# Nanobody substitutions at the surface of an EndoU nuclease domain

The target is a bacterial EndoU nuclease domain-containing protein from Bacilli.

Target sequence: MKHVRDRHYNPSKNAGQFTIPESDLKNILQSKPVVNTPVKQIESGGVERVIDIGKNVGTVKPSLGGQPTTWIKVITDKAGNIITTYPVPKP

Starting nanobody, numbered sequentially along the chain: EVQLVESGGGLVQPGRSLTLSCAASGSIDDDDIMGWYRQAPGKQRELVAAISSDWKLYADSVKGRFTISRDNAKNSIYLQMNSLRPEDTALYYCARLEEDVEPEFYWGQGTQVTVSS

In silico complex, binder last:
């Protein structure tokens, strides 16, 4: 979570910013909708999920417009360890 | 633009050590996700090690022998390779993950490591 905190809970970064508490994010990441979302293999050998949380989770990357979103991306390794997560635009 | 330049490759005997370096253009932060990949002839590129602010990740084949580290003041990451084996022979690439709608991996040109008696 330190990477997510340092980059995605830090308005000085050009990155998507969560507006929900870290405790809510942790609960969301362990929730059935997230863990049951089908994965997409990525080039690094990990997997990604793109999930609609159904409520505002934060803002997208400022260079992409900085608008509010209900969507997150979650990137894990093959074992399911979370590498990173951040708000993204609706697909 | 992101540029990654690897160095430190060479020909070494089995059991010896080698340190790879990767310099990144621009600054790198503790929260950047970077890593090392390798590709042996006729094989697919595979993860060797990755580093972020709160974890390091190693492939099982190198665990206990290789150590990834980062020096943000020098905009660099390193791979310390100990107890080298012939199967470690490969072209080693530095990589940086850019978090975006479509995550992108930026690669260097690679540095060759050859382990042979």

All structures and outcomes here are computed predictions, not measurements, and real binding may differ.

## CDR3 and CDR2

How would you characterise the impact of the binder substitution D100G on the bound state?

It is predicted to be essentially unaltered. Neither version has a reliable placement on the target, so contacts cannot tell us what this CDR3 aspartate does. The starting design remains the parent sequence, the best so far and the basis for the next trial.

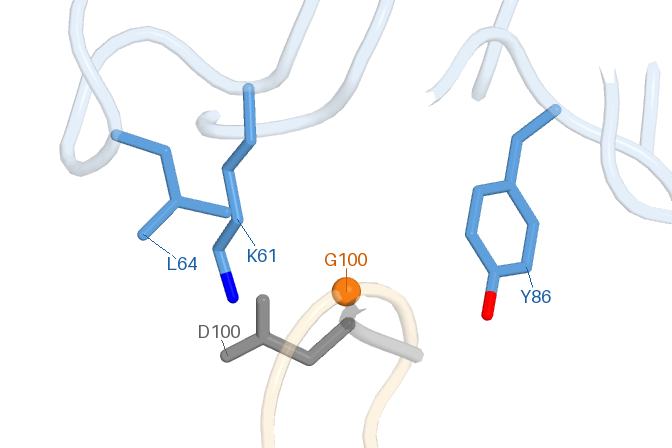
D100G with target K61, L64 and Y86, showing the old side chain in gray, the new in orange and target residues in blue. These views use one predicted model apiece and draw its polar contacts as dashes; some don't hold up in repeat predictions, and the text doesn't count them.

Is the variant with D54G and F105Y better, worse or tied?

Better, by prediction, and the binder now takes a defined position. In CDR2, G54 only grazes target K2, while Y105 in CDR3 rests against target I42, E43 and S44. Glycine may ease a turn and tyrosine may suit a partly polar surface, but their effects cannot be separated. Both enter the parent sequence.

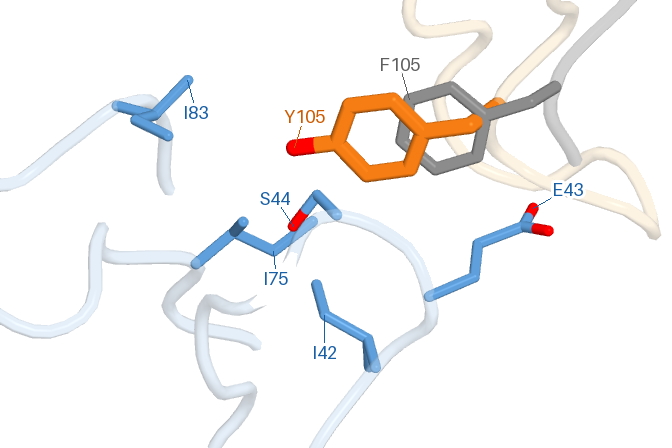
F105Y with target I42, E43, S44, I75 and I83.

Does E99W damage the interface?

Yes, predicted binding suffers greatly. E99 in CDR3 hydrogen-bonds to target H3, H8 and T84 and forms a salt bridge with R7. Bulky, uncharged tryptophan probably cannot reproduce that network, and the variant has no dependable placement. E99 stays.

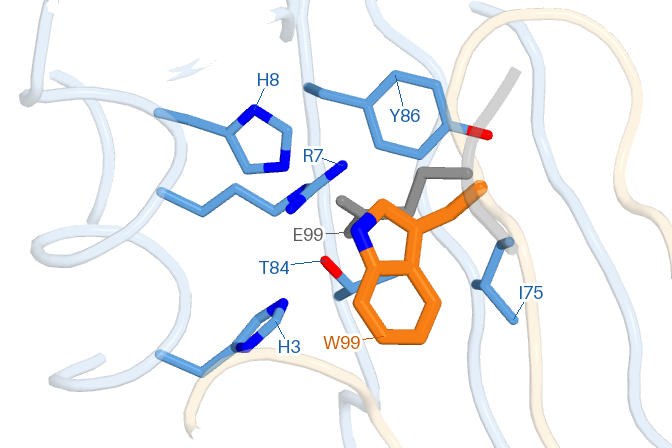
E99W with target H3, R7, H8, T84 and Y86.

What do S52Q and L97Q together do to the bound state?

They strongly destabilise it in the model. S52 in CDR2 hydrogen-bonds to target H3, and L97 in CDR3 lies against target I75. Glutamine may crowd the first site or be too polar for the second, but the variant cannot be placed well enough to tell. Neither is kept.

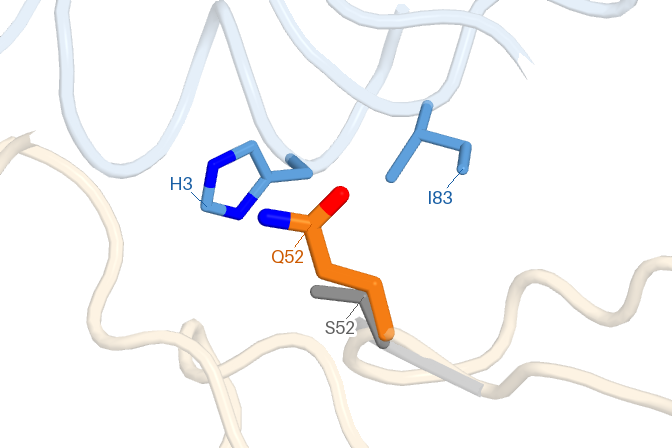
S52Q laid onto the parent's pose, with target H3 and I83.

## CDR1 and CDR3

Is the variant with D31L and I33T better, worse or tied?

Far worse, as computed, with no clear binding position. In CDR1, D31 forms salt bridges with target R7 and K13, while I33 nestles against target H3, I83 and T84. Losing either the charge or the hydrophobic bulk could be responsible. Both substitutions are dropped.

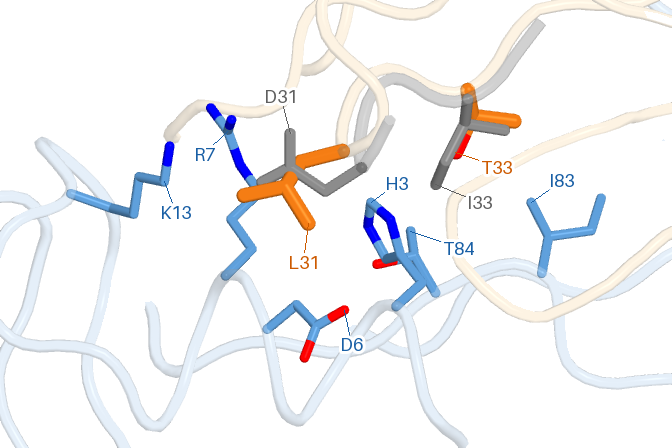
D31L and I33T with target H3, R7, K13, I83 and T84.

Does Y105R harm the interface?

Yes, binding is expected to suffer, and the placement becomes uncertain. A flexible, charged arginine is probably a poor replacement for the ring lying against target I42, E43 and S44. Y105 stays.

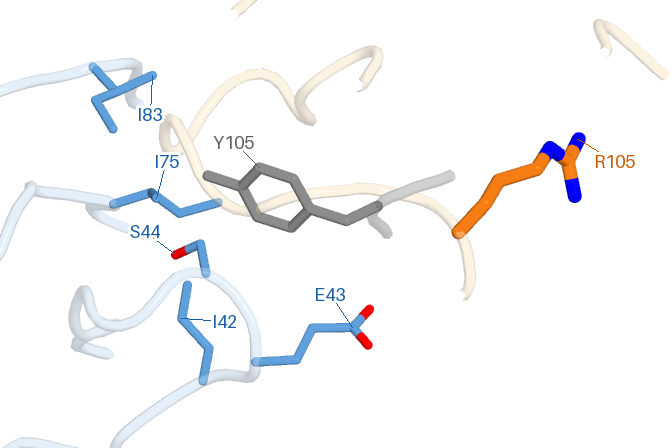
Y105R laid onto the parent's pose, with target I42, E43 and S44.

How do D100I and V101Q affect the bound state?

It is predicted to be greatly destabilised. Binder D100 touches target K61, L64 and Y86, with a backbone hydrogen bond to Y86, whereas V101 only brushes K61. Isoleucine may fit the loop poorly, but the variant lacks a trustworthy pose and neither substitution can be singled out. The parent sequence stands.

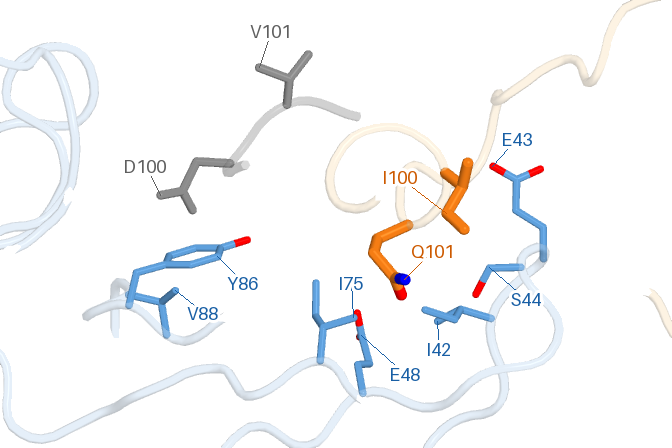
D100I and V101Q laid onto the parent's pose, with target residues including E48, I75, Y86 and V88.

Would you tag E104K as better, worse or tied?

Far better, by prediction. Binder E104 forms a salt bridge with target K73 and a hydrogen bond with Y86, but also sits near the target's negative E48. K104 gives up those bonds and only skims target E43, so relief of charge repulsion plausibly outweighs their loss.

Other contacts rearrange too: binder D100 gains a salt bridge with target K61, and framework R45 a backbone hydrogen bond to target K78, while binder D32 loses its bridge to R7. E104K joins the parent sequence.

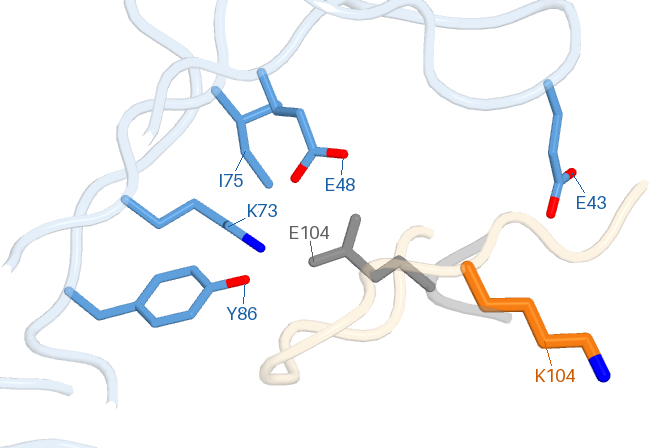
E104K with target E43, E48, K73, I75 and Y86.

What is the impact of D100G on the bound state of this new parent sequence?

The modelled state is about as stable as before. Glycine loses the salt bridge with target K61 but preserves the backbone hydrogen bond to Y86, suggesting that the side chain adds little overall. D100 is retained.

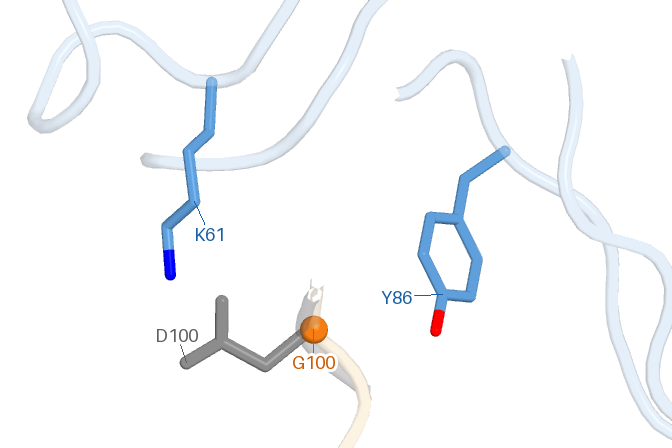
D100G with target K61 and Y86.

Is the variant with E99D and P103A better, worse or tied?

Far worse, in the prediction. The shorter D99 keeps glutamate's partners, though perhaps with poorer geometry. Binder P103 fits against target I42, E48, K73 and I75, a patch that alanine hardly reaches, and binder L97 also loses I75. The trial cannot apportion the loss, and neither substitution is kept.

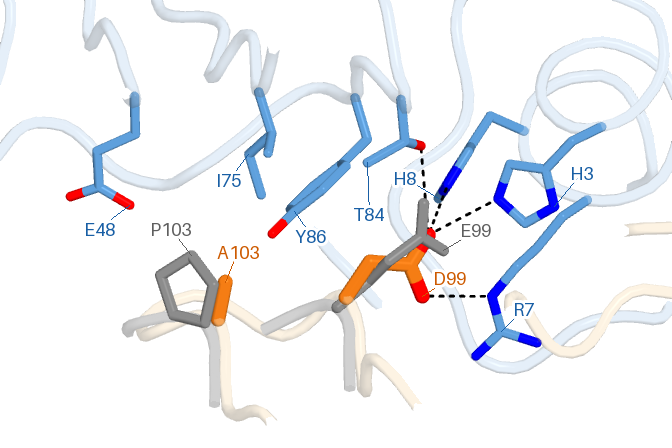
E99D and P103A with target H3, R7, H8, E48 and I75.

## CDR2 and the middle of CDR3

Does S53G damage the interface?

No, it is predicted to benefit binding. The CDR2 serine's hydrogen bond to target D6 disappears, and glycine makes no lasting contact. However, binder D32 regains its salt bridge with target R7, and binder E99 settles against H3. A more flexible loop may let these residues seat better. S53G joins the parent sequence.

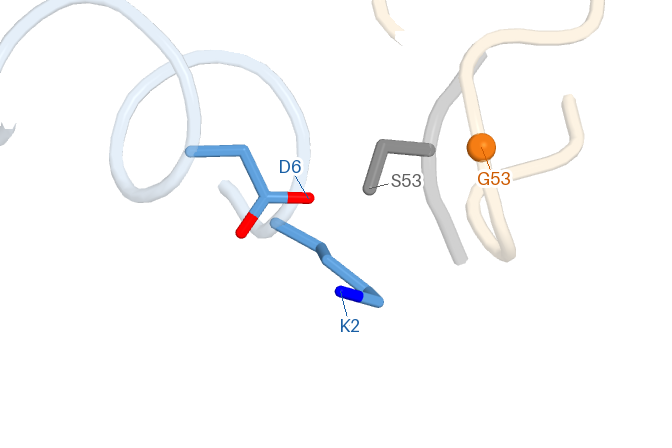
S53G with target K2 and D6.

How would you characterise the effect of W55Y on the bound state?

It is destabilised in the model. Tyrosine trades this CDR2 tryptophan's contact with target I83 for a hydrogen bond to the backbone of I82, and binder E99 loses its packing against H3. The larger hydrophobic surface seems more valuable than the new bond. W55 stays.

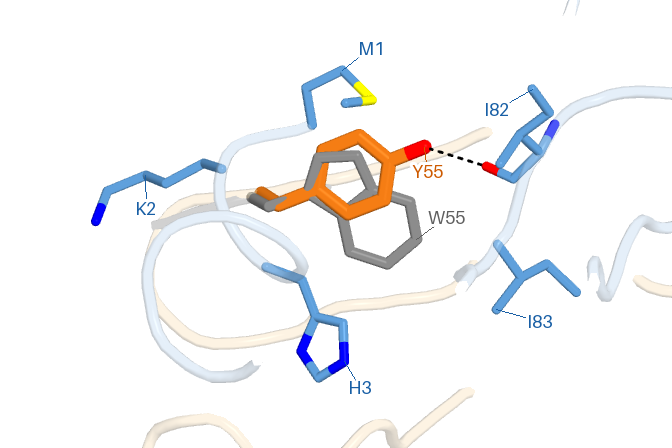
W55Y with target H3, I82 and I83.

Is P103A alone better, worse or tied?

Worse, as computed. Alanine loses target I42 and only grazes E48, K73, I75 and Y86, while binder R45 loses its bond to K78. Proline probably both fills this patch and stiffens CDR3, so it stays. The larger loss when E99D accompanied P103A hints that aspartate also has a cost, although the parent sequences differ.

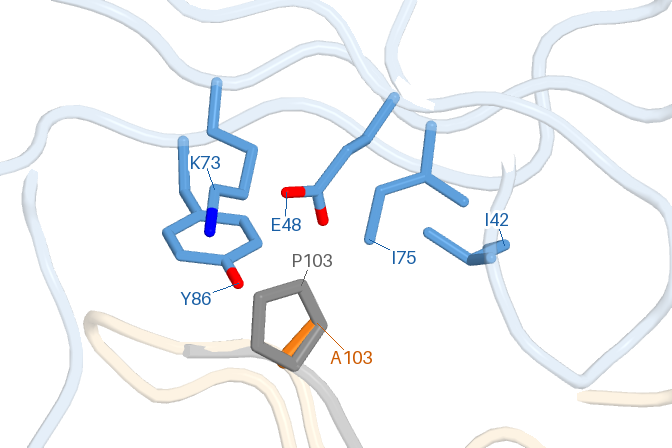
P103A with target I42, E48, K73, I75 and Y86.

Do D100I and V101W harm the interface?

Yes, predicted binding suffers severely, and no reliable pose remains. Binder V101 now touches target P89 and makes a backbone hydrogen bond to K73, an arrangement tryptophan might crowd. Both variants containing D100I fare badly, but neither isolates it. The pair is dropped.

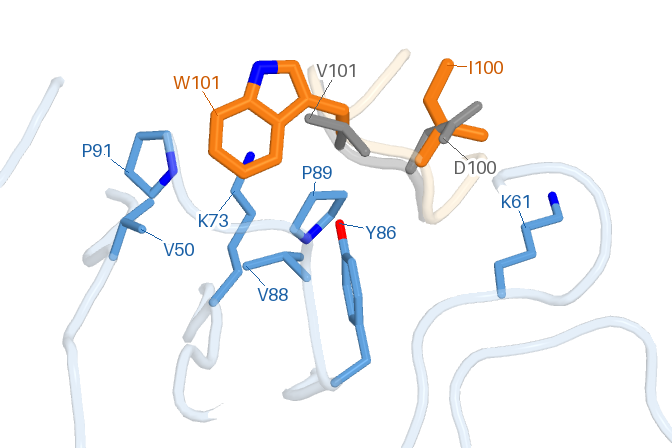
D100I and V101W with target K61, K73, Y86 and P89.

## Around the target's H3

What does S52T do to the bound state?

It is predicted to destabilise it greatly. Threonine still touches and hydrogen-bonds to target H3, so its own contacts do not explain the result. Binder D32 loses its bridge to target R7 and binder E99 its packing against H3, suggesting that the added methyl group disturbs the surrounding fit. S52 stays.

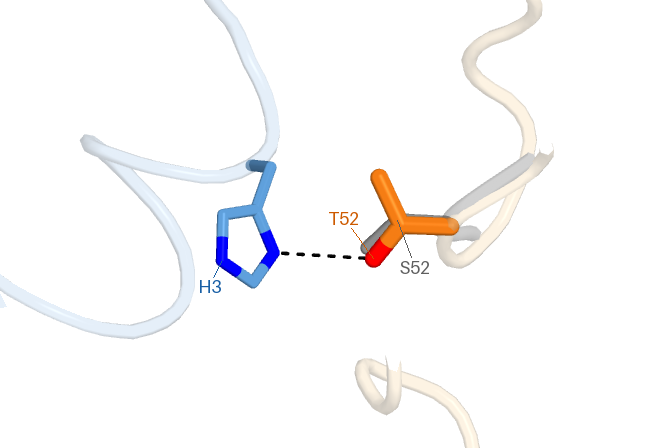
S52T with target H3.

Would you tag S52K as better, worse or tied?

Far worse, by prediction, with no settled placement. Lysine is long and positive, whereas serine offers target H3 a compact hydroxyl. Limited room would be consistent with the glutamine, threonine and lysine variants alike. The parent sequence is unchanged.

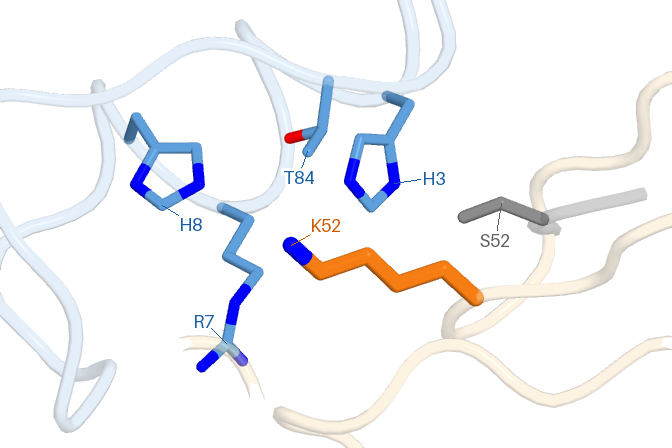
S52K with target H3, R7, H8 and T84.

Does I33Y damage the interface?

Yes, binding is expected to suffer greatly. Tyrosine keeps contact with target I83 but loses H3 and T84, and binder W55 comes away from I83. The ring is probably the wrong shape for the space isoleucine fills. I33 stays.

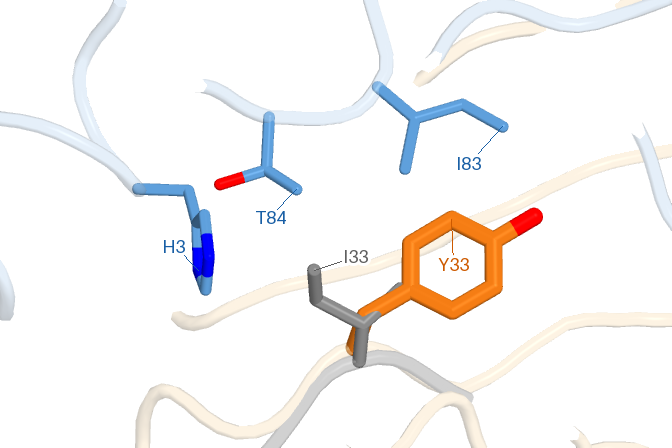
I33Y with target H3, I83 and T84.

How do L57E and E99A affect the bound state?

The modelled state is strongly destabilised, and the binder shifts. Alanine keeps contact with target Y86 but loses glutamate's bonds to H3, R7, H8 and T84. In CDR2, L57 rests on target N81, whereas E57 merely brushes target M1 and K2. The lost polar network is a plausible cause, though L57E may contribute. Neither is kept.

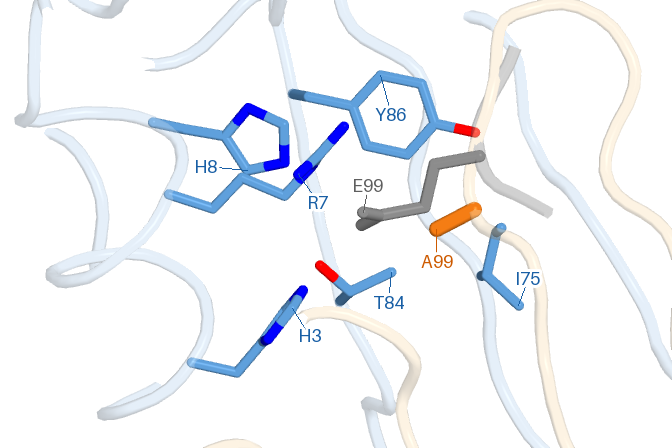
E99A with target H3, R7, H8, T84 and Y86.

## The whole interface

The best design carries S53G, D54G, E104K and F105Y. It is predicted to be far better than the start, with moderate confidence in its interface.

Final sequence: EVQLVESGGGLVQPGRSLTLSCAASGSIDDDDIMGWYRQAPGKQRELVAAISGGWKLYADSVKGRFTISRDNAKNSIYLQMNSLRPEDTALYYCARLEEDVEPKYYWGQGTQVTVSS

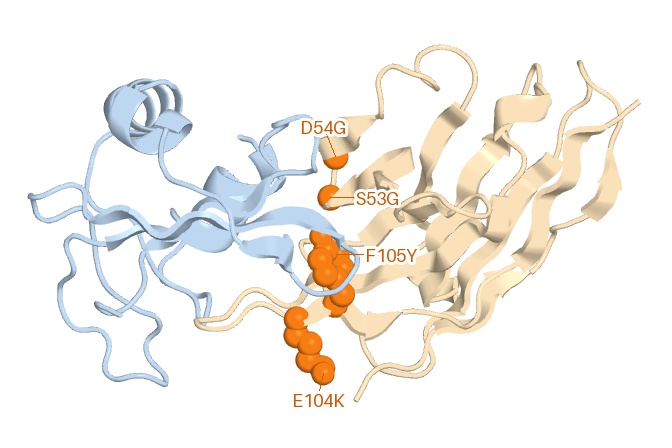
The final complex, with the target pale blue, the binder pale orange and side chains that differ from the start as orange spheres.

What does this target want from a binder?

Around target H3, R7 and H8, the predictions favor acidic groups and a close fit: glutamate at binder position 99, aspartates at 31 and 32 facing R7, a small serine at 52 and isoleucine at 33. They favor tryptophan at 55 against target I83, proline at 103 against I42 and I75, and tyrosine at 105 beside I42, G45 and G46. Glycine suits position 53 and possibly 54, and lysine is preferred to glutamate at 104. Position 100 accepts aspartate or glycine, apparently because its backbone does most of the work.

The predictions argue against enlarging position 52, placing bulky rings at 33 or 99, trimming the side chains at 55 or 103, putting arginine at 105, and leaving a negative charge at 104 near target E48.